The target is a galectin from Ascaridoidea.

Target sequence: MPVTFEHERYNLSVPFTSSMHGLQDGQRVRIVGLPNADASHFTVNLRRGDNINFHFNPRFNQGCVVMNNREYGEWQAEEYINSVPFTPGKLFTLDLVCCCGSIEIHVDGHAVGKFAIRGDLNNVDGVEVEGDVHVHSLHYNI

Starting binder sequence: MEIVKKIIKKMNEKELDEFFVALLRLEAELPGPSGSGITLEEKIEIQQKIFKSMSMEDQRRYLVALVEQSIIWANQ

Structure prediction before any mutation:
């Protein structure tokens, strides 16, 4: 079943931040990306100003995904996915799905992890991508 | 995918561009993201600009990756 988005972005030089106006239950951020052939890591952040409500950091060089939040300049407790569900040189479709106080992480239609949100996603004002990845497309609601 | 890689390897600059546009048009028909506020032609124009800025080697790699992903989308 197709998922419908209100915003599409295509001309994206990494690193970038694209403005958004919150993320509510049932909504998602979709990134179609291509990790560089020699990628060591990349990062997707859902931000509110200087705070990071959700930090998603696949680390090819360490074989894991690190997730966290950052409040008032302080990183909180790290959480992990103990594998990297991305392959350098292959496109992926990443969905960050807001559901019931959590972000569910889906890659190519498969659930790979979950992060319980420690703050609020209603006030997210930006999606940020940094690191060793090319972004083919970015789609989000509001 | 080995046949697709061989075909792409033989494409000249014009053919790579035309194939990229064809893949973007196919993408719009697959079960995947659909947007609001811009037309398919605007989307193609934006993405072509980035594609044309890549080396031909990177263009070939990107096209192979896009074909692979399109197959995944088509099977969803």
């Amino acid at each position: 079943m197709p998922v419908t988005f209100e915003h599409e972005r295509y001309n994206l030089s990494v690193p970038f931040t694209s403005s958004m106006h919150g993320l509510q239950d049932g909504q998602r951020v979709r990134i179609v990306g291509l990790p560089n052939a020699d990628a060591s890591h990349f990062t997707v952040n859902l931000r509110r100003g200087d705070n990071i409500n959700f930090h998603f950091n696949p680390r090819f060089n360490q074989g894991c995904v690190v997730m966290n939040n950052r409040e008032y300049g302080e990183w909180q407790a790290e959480e992990y996915i103990n594998s990297v569900p991305f392959t350098p040189g292959k496109l992926f479709t990443l969905d960050l799905v807001c559901c019931c106080g959590s972000i569910e992480i889906h890659v190519d239609g498969h659930a790979v992890g979950k992060f319980a949100i420690r703050g609020d996603l209603n006030n997210v004002d930006g999606v940020e991508v940094e690191g060793d990845v090319h972004v083919h497309s970015l789609h989000y609601n509001i | 995918m080995e046949i697709v890689k061989k075909i792409i390897k033989k494409m000249n600059e014009k053919e790579l561009d035309e194939f990229f546009v064809a893949l973007l048009r196919l993408e719009a028909e697959l079960p995947g993201p659909s947007g609001s506020g811009i037309t398919l032609e605007e989307k193609i124009e934006i993405q072509q600009k980035i594609f044309k800025s890549m080396s031909m080697e990177d263009q070939r790699r990107y096209l192979v990756a896009l074909v692979e992903q399109s197959i995944i989308w088509a099977n969803q």

Every structure and every effect on binding described here is predicted by computation rather than measured.

## Mutant 1: I46F

Ile46, in the binder's third helix, rests against target Tyr10 and Asn11. Replacing it with phenylalanine is predicted to weaken binding, and the starting design remains the running best. The mutant cannot be placed reliably on the target; a rigid ring may fit poorly in the space that isoleucine fills.

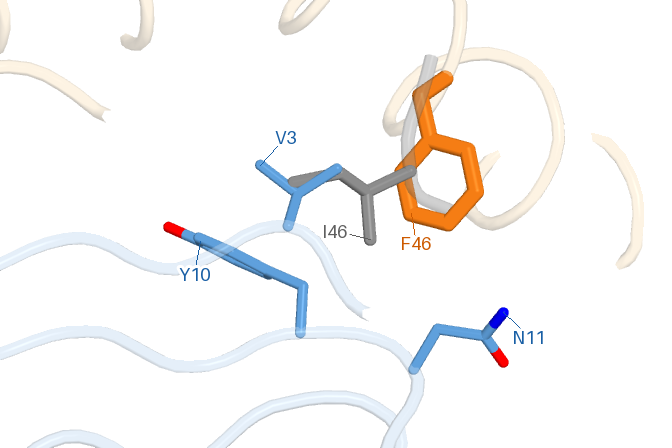
I46F beside target Val3, Tyr10 and Asn11, with the old side chain in gray, the new one in orange and target residues in blue. Throughout, dashed lines are the polar contacts of just the one model drawn; the discussion ignores those that don't recur across predictions.

## Mutant 2: K43N

In the same helix, binder Lys43 forms a salt bridge with target Glu8 and both packs against and hydrogen-bonds to target Tyr10. K43N comes out behind in the prediction and is dropped. Its bound arrangement is uncertain, but asparagine, short and neutral, probably cannot replace lysine's reach or charge.

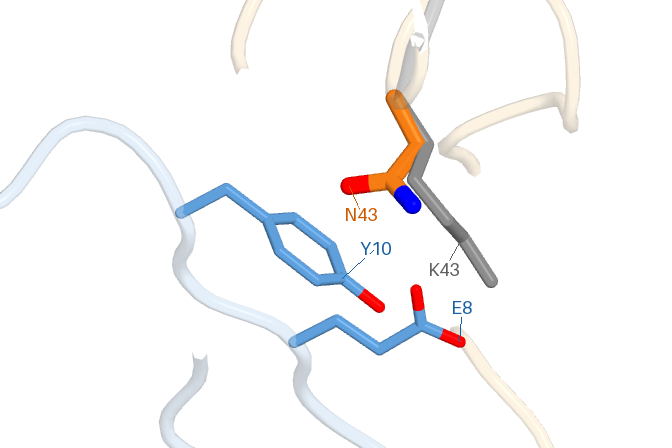
K43N, overlaid on the earlier design's pose, with target Glu8 and Tyr10.

## Mutant 3: I38M and I50G

Two binder isoleucines change together: Ile38, a loop residue lying against target Tyr10, and Ile50, which meets target Asn11 from the third helix. Predicted binding is much stronger, and this mutant becomes the running best.

Met38 keeps the contact with target Tyr10, while Gly50 only grazes target Asn11. Binder Gln47 loses its hydrogen bond to the backbone of target His136, and binder Gln69 loses its contacts with target Phe92 and Thr93. Flexible methionine may settle better on the ring, or glycine may relieve crowding, but neither mutation can be credited alone.

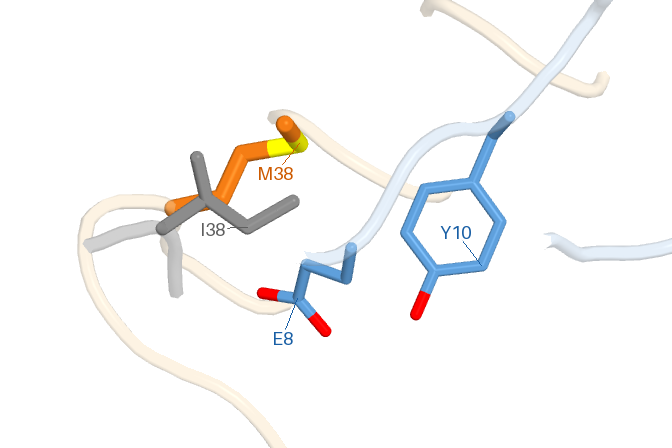
I38M with target Glu8 and Tyr10.

## Mutant 4: G35N

G35N adds a side chain to a binder loop position that lightly brushes target Phe5 and Glu8. The mutation is expected to hurt considerably and is not kept. Asn35 makes a backbone-to-backbone hydrogen bond with target Phe5, binder Lys43 gains packing against target Glu8, and binder Gln69 recovers its hydrogen bond to target Thr93. These added contacts do not explain the loss.

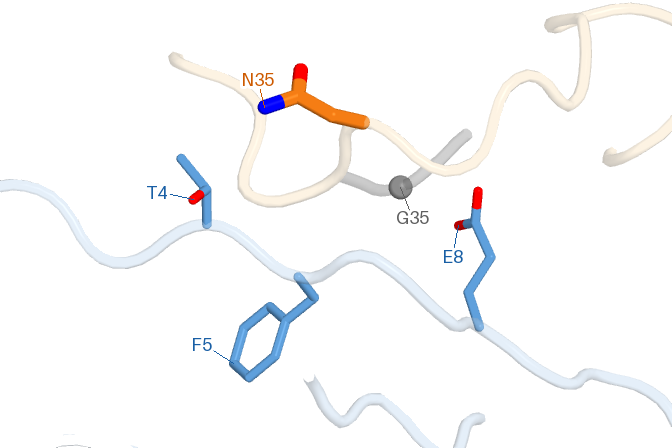
G35N with target Thr4, Phe5 and Glu8.

## Mutant 5: E42Q

Binder Glu42, in the third helix, has no lasting contact with the target. Its replacement by glutamine is predicted to be harmful, so glutamate stays. Gln42 makes no lasting contact either, leaving the cause unclear; the negative charge may matter within the binder itself.

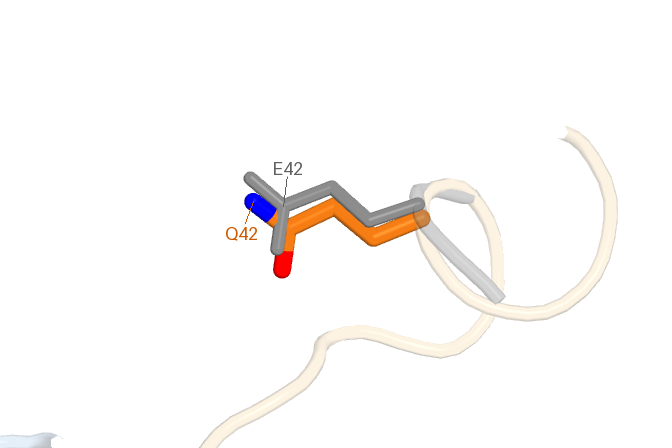
E42Q, with no target residue near enough to be drawn.

## Mutant 6: E68D

Glu68, in the binder's fourth helix, forms a salt bridge with target Lys90. Shortening it to aspartate is predicted to weaken binding greatly, and the running best stands. The salt bridge survives, so a lost charge pair is not the explanation. Aspartate is less suited to helices than glutamate and may strain this one.

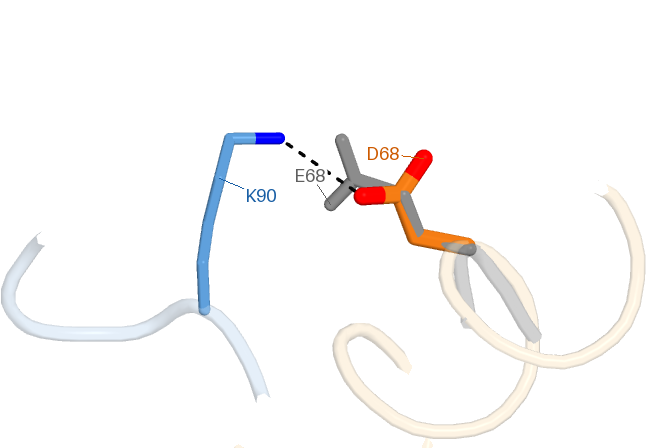
E68D with target Lys90.

## Mutant 7: K43D

K43D reverses the charge of binder Lys43, which pairs with target Glu8 and lies along target Tyr10. The mutant comes out far behind in the prediction and is discarded. No dependable pose emerges, but aspartate would plausibly be repelled by the target glutamate and, like asparagine, lacks lysine's long chain for covering the ring.

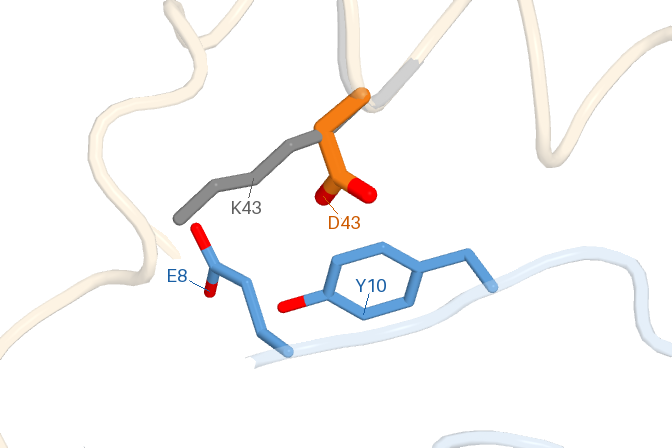
K43D, superimposed on the earlier design's pose, with target Glu8 and Tyr10.

## Mutant 8: S36Y and A65M

Binder Ser36, in the loop, skims target Phe5, Glu6 and Glu8, while binder Ala65, in the fourth helix, sits against target Leu34 and Leu91. With tyrosine and methionine in their places, predicted binding is much weaker, and neither is retained. The new contacts cannot be assigned with confidence. Either larger side chain could be crowding the interface.

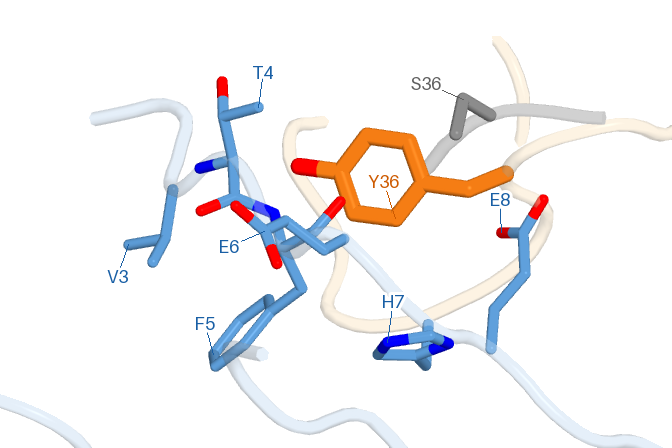
S36Y, overlaid on the earlier design's pose, with target Val3, Thr4, Phe5, Glu6, His7 and Glu8.

## Mutant 9: G50T and Y62N

Binder Gly50 scarcely reaches target Asn11, whereas binder Tyr62, in the fourth helix, packs against target His134 and hydrogen-bonds to both it and target His136. Together, G50T and Y62N are expected to hurt badly, and the running best is unchanged. The mutant's placement is unresolved. Loss of the aromatic ring, renewed bulk at position 50, or both may be responsible.

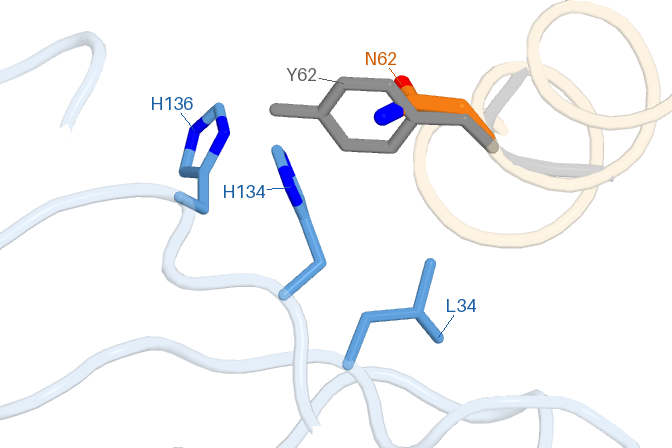
Y62N, laid over the earlier design's pose, with target Leu34, His134 and His136.

## Mutant 10: Q47W

Gln47 leans on target Tyr10 from the binder's third helix. Tryptophan here is predicted to be very harmful and is not carried forward. Although the modelled complex is unreliable, the result echoes I46F and suggests that this face of the helix has little room for large rings.

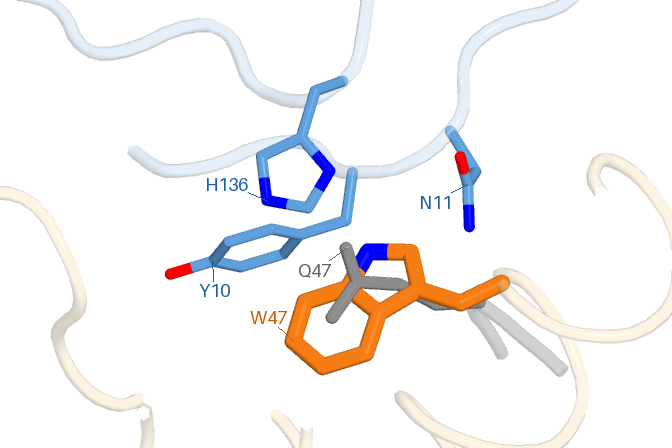
Q47W with target Tyr10, Asn11 and His136.

## Mutant 11: G50W

G50W replaces binder Gly50, in only marginal contact with target Asn11, with the largest side chain. Predicted binding is far weaker, so glycine remains. Trp50 packs against target Asn11 and His134, but binder Ile46 loses its contact with target Tyr10. The indole may wedge the helix away from the target, consistent with a preference for a small residue here.

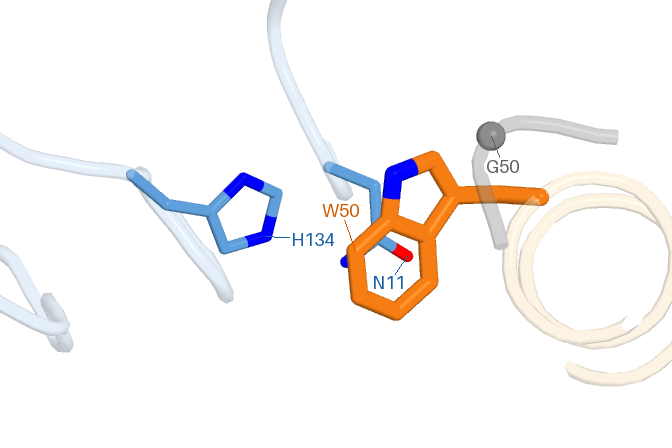
G50W with target Asn11 and His134.

## Mutant 12: P31L

Pro31 lies in the binder's second helix and makes no persistent target contact. P31L is predicted to strengthen binding and joins I38M and I50G in the running best. Leu31 does not steadily engage the target either, but binder Ser34 gains a hydrogen bond to target Glu8, and binder Pro33 stops packing against target His139. The benefit is probably indirect: removing proline's backbone constraint may let the helix and following loop settle differently.

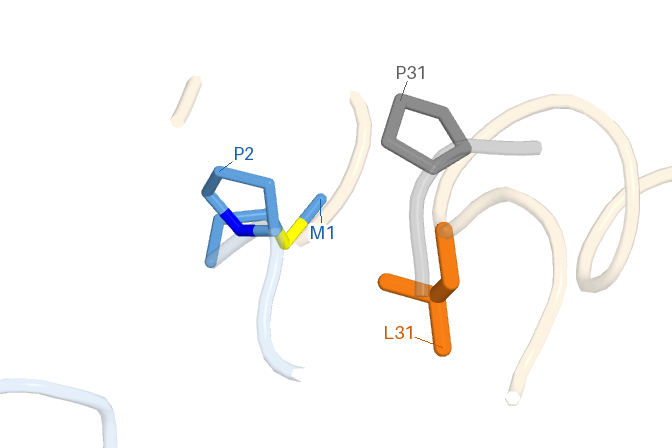
P31L with target Met1 and Pro2.

## Mutant 13: A65H and E68M

Both mutations fall in the binder's fourth helix, where Ala65 touches target Leu34 and Leu91, and binder Glu68 pairs with target Lys90. The combination is predicted to weaken binding sharply and is set aside. It yields no trustworthy bound structure. Histidine may be too large and polar for the leucine patch, and methionine cannot form the salt bridge, but their effects are not separated.

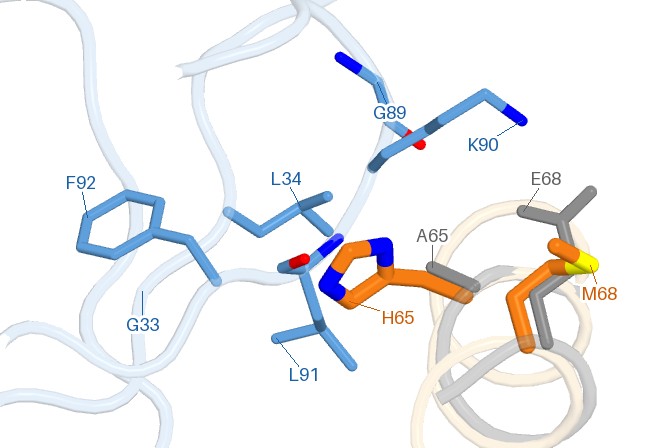
A65H and E68M, overlaid on the earlier design's pose, with target Gly33, Leu34, Gly89, Lys90, Leu91 and Phe92.

## Mutant 14: K43M and Y62S

Binder Lys43 bridges to target Glu8 and rests on target Tyr10; binder Tyr62 packs against target Leu34 and His134 and hydrogen-bonds to target His134 and His136. With methionine and serine there, the design falls far behind in the prediction, and both mutations are dropped. Its docking is uncertain. Methionine lacks the charge and serine the ring, so two separate anchors may be lost at once.

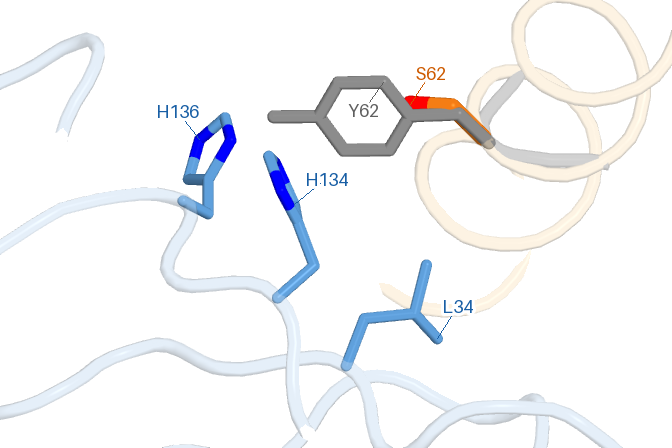
Y62S, superimposed on the earlier design's pose, with target Leu34, His134 and His136.

## Mutant 15: E68A

E68A trims binder Glu68, the salt-bridge partner of target Lys90, to a methyl side chain. The mutation is predicted to be essentially harmless, though no clear gain, and the running best keeps glutamate. Ala68 has no stable target contact, so the bridge appears dispensable. Because alanine and glutamate both suit helices, this supports the idea that aspartate's penalty came from helix geometry.

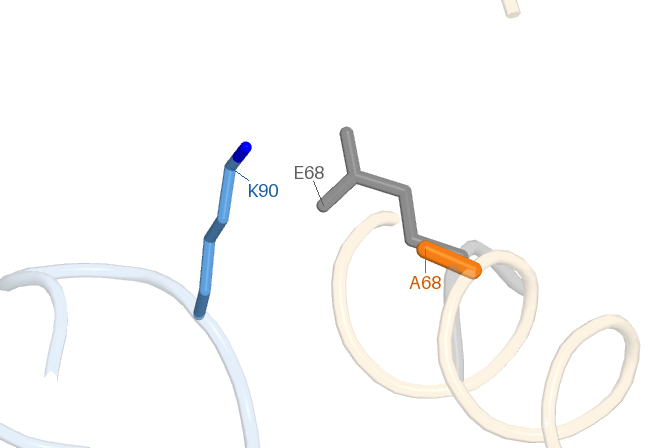
E68A with target Lys90.

## Mutant 16: G35N

In the running best, which now carries Leu31, binder Gly35 makes glancing contact with target Thr4 and Phe5. Here G35N is expected to help, and the mutant becomes the running best. Asn35 again forms a backbone-to-backbone hydrogen bond with target Phe5, and binder Tyr62 gains packing against target His136.

The same mutation was predicted to be very harmful in mutant 4, and the two backgrounds differ only by P31L. Perhaps the loop can accommodate asparagine without strain only once that proline is gone.

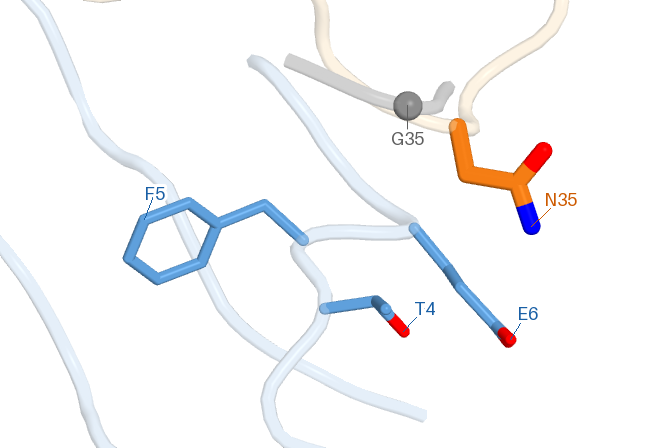
G35N with target Thr4, Phe5 and Glu6.

## Mutant 17: I72L and Q76H

Binder Ile72, in the fourth helix, packs against target Asp108, and the binder's last residue, Gln76, hydrogen-bonds to that aspartate's backbone. With I72L and Q76H, predicted binding is weaker, and neither is kept. Leu72 hardly reaches target Asp108, while His76 lies against target Gly109 without the hydrogen bond. A looser hold on this target loop, through either mutation, is the likely cause.

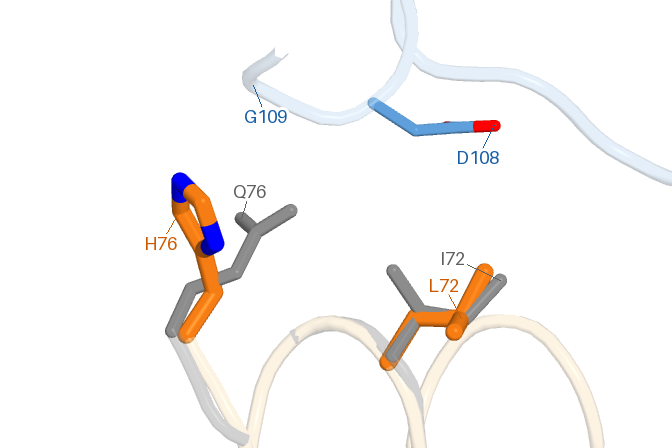
Q76H and I72L with target Asp108 and Gly109.

## The final design and the target's preferences

The best design overall carries P31L, G35N, I38M and I50G. Its predicted binding is much stronger than that of the starting design, and its interface is modelled with confidence.

Final binder sequence: MEIVKKIIKKMNEKELDEFFVALLRLEAELLGPSNSGMTLEEKIEIQQKGFKSMSMEDQRRYLVALVEQSIIWANQ

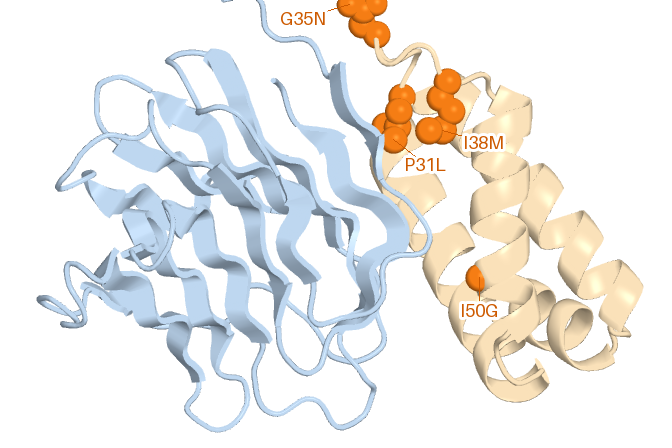
The whole final complex, with the target in pale blue, the binder in pale orange and side chains that differ from the start as orange spheres.

The predictions favor a binder that holds two patches. At target Glu8 and Tyr10, they favor a long, positive side chain, binder Lys43, with binder Met38, Ile46 and Gln47 gathered around the tyrosine ring. Nearby on the binder, position 50 appears best kept small, Ser36 hydrogen-bonds to target Glu8, and Asn35 is favored with Leu31 but not with Pro31.

At the second patch, binder Tyr62 offers a ring and hydroxyl to the surface formed by target Leu34, His134 and His136, while the small Ala65 and nonpolar Leu66 of the binder cover target Leu91. Binder Ile72 and Gln76 hold target Asp108. Binder Glu27, Gln69 and Trp73 add hydrogen bonds, although they, like Leu66, are never varied. Binder position 68 seems to need a helix-friendly residue more than a charge.

The predictions argue against large rings at binder positions 46, 47 and 50, short neutral or acidic residues at 43, aspartate at 68 and glutamine at 42. Enlarging positions 36 and 65 or shrinking Tyr62 also looks unfavorable, though that evidence comes only from paired mutations.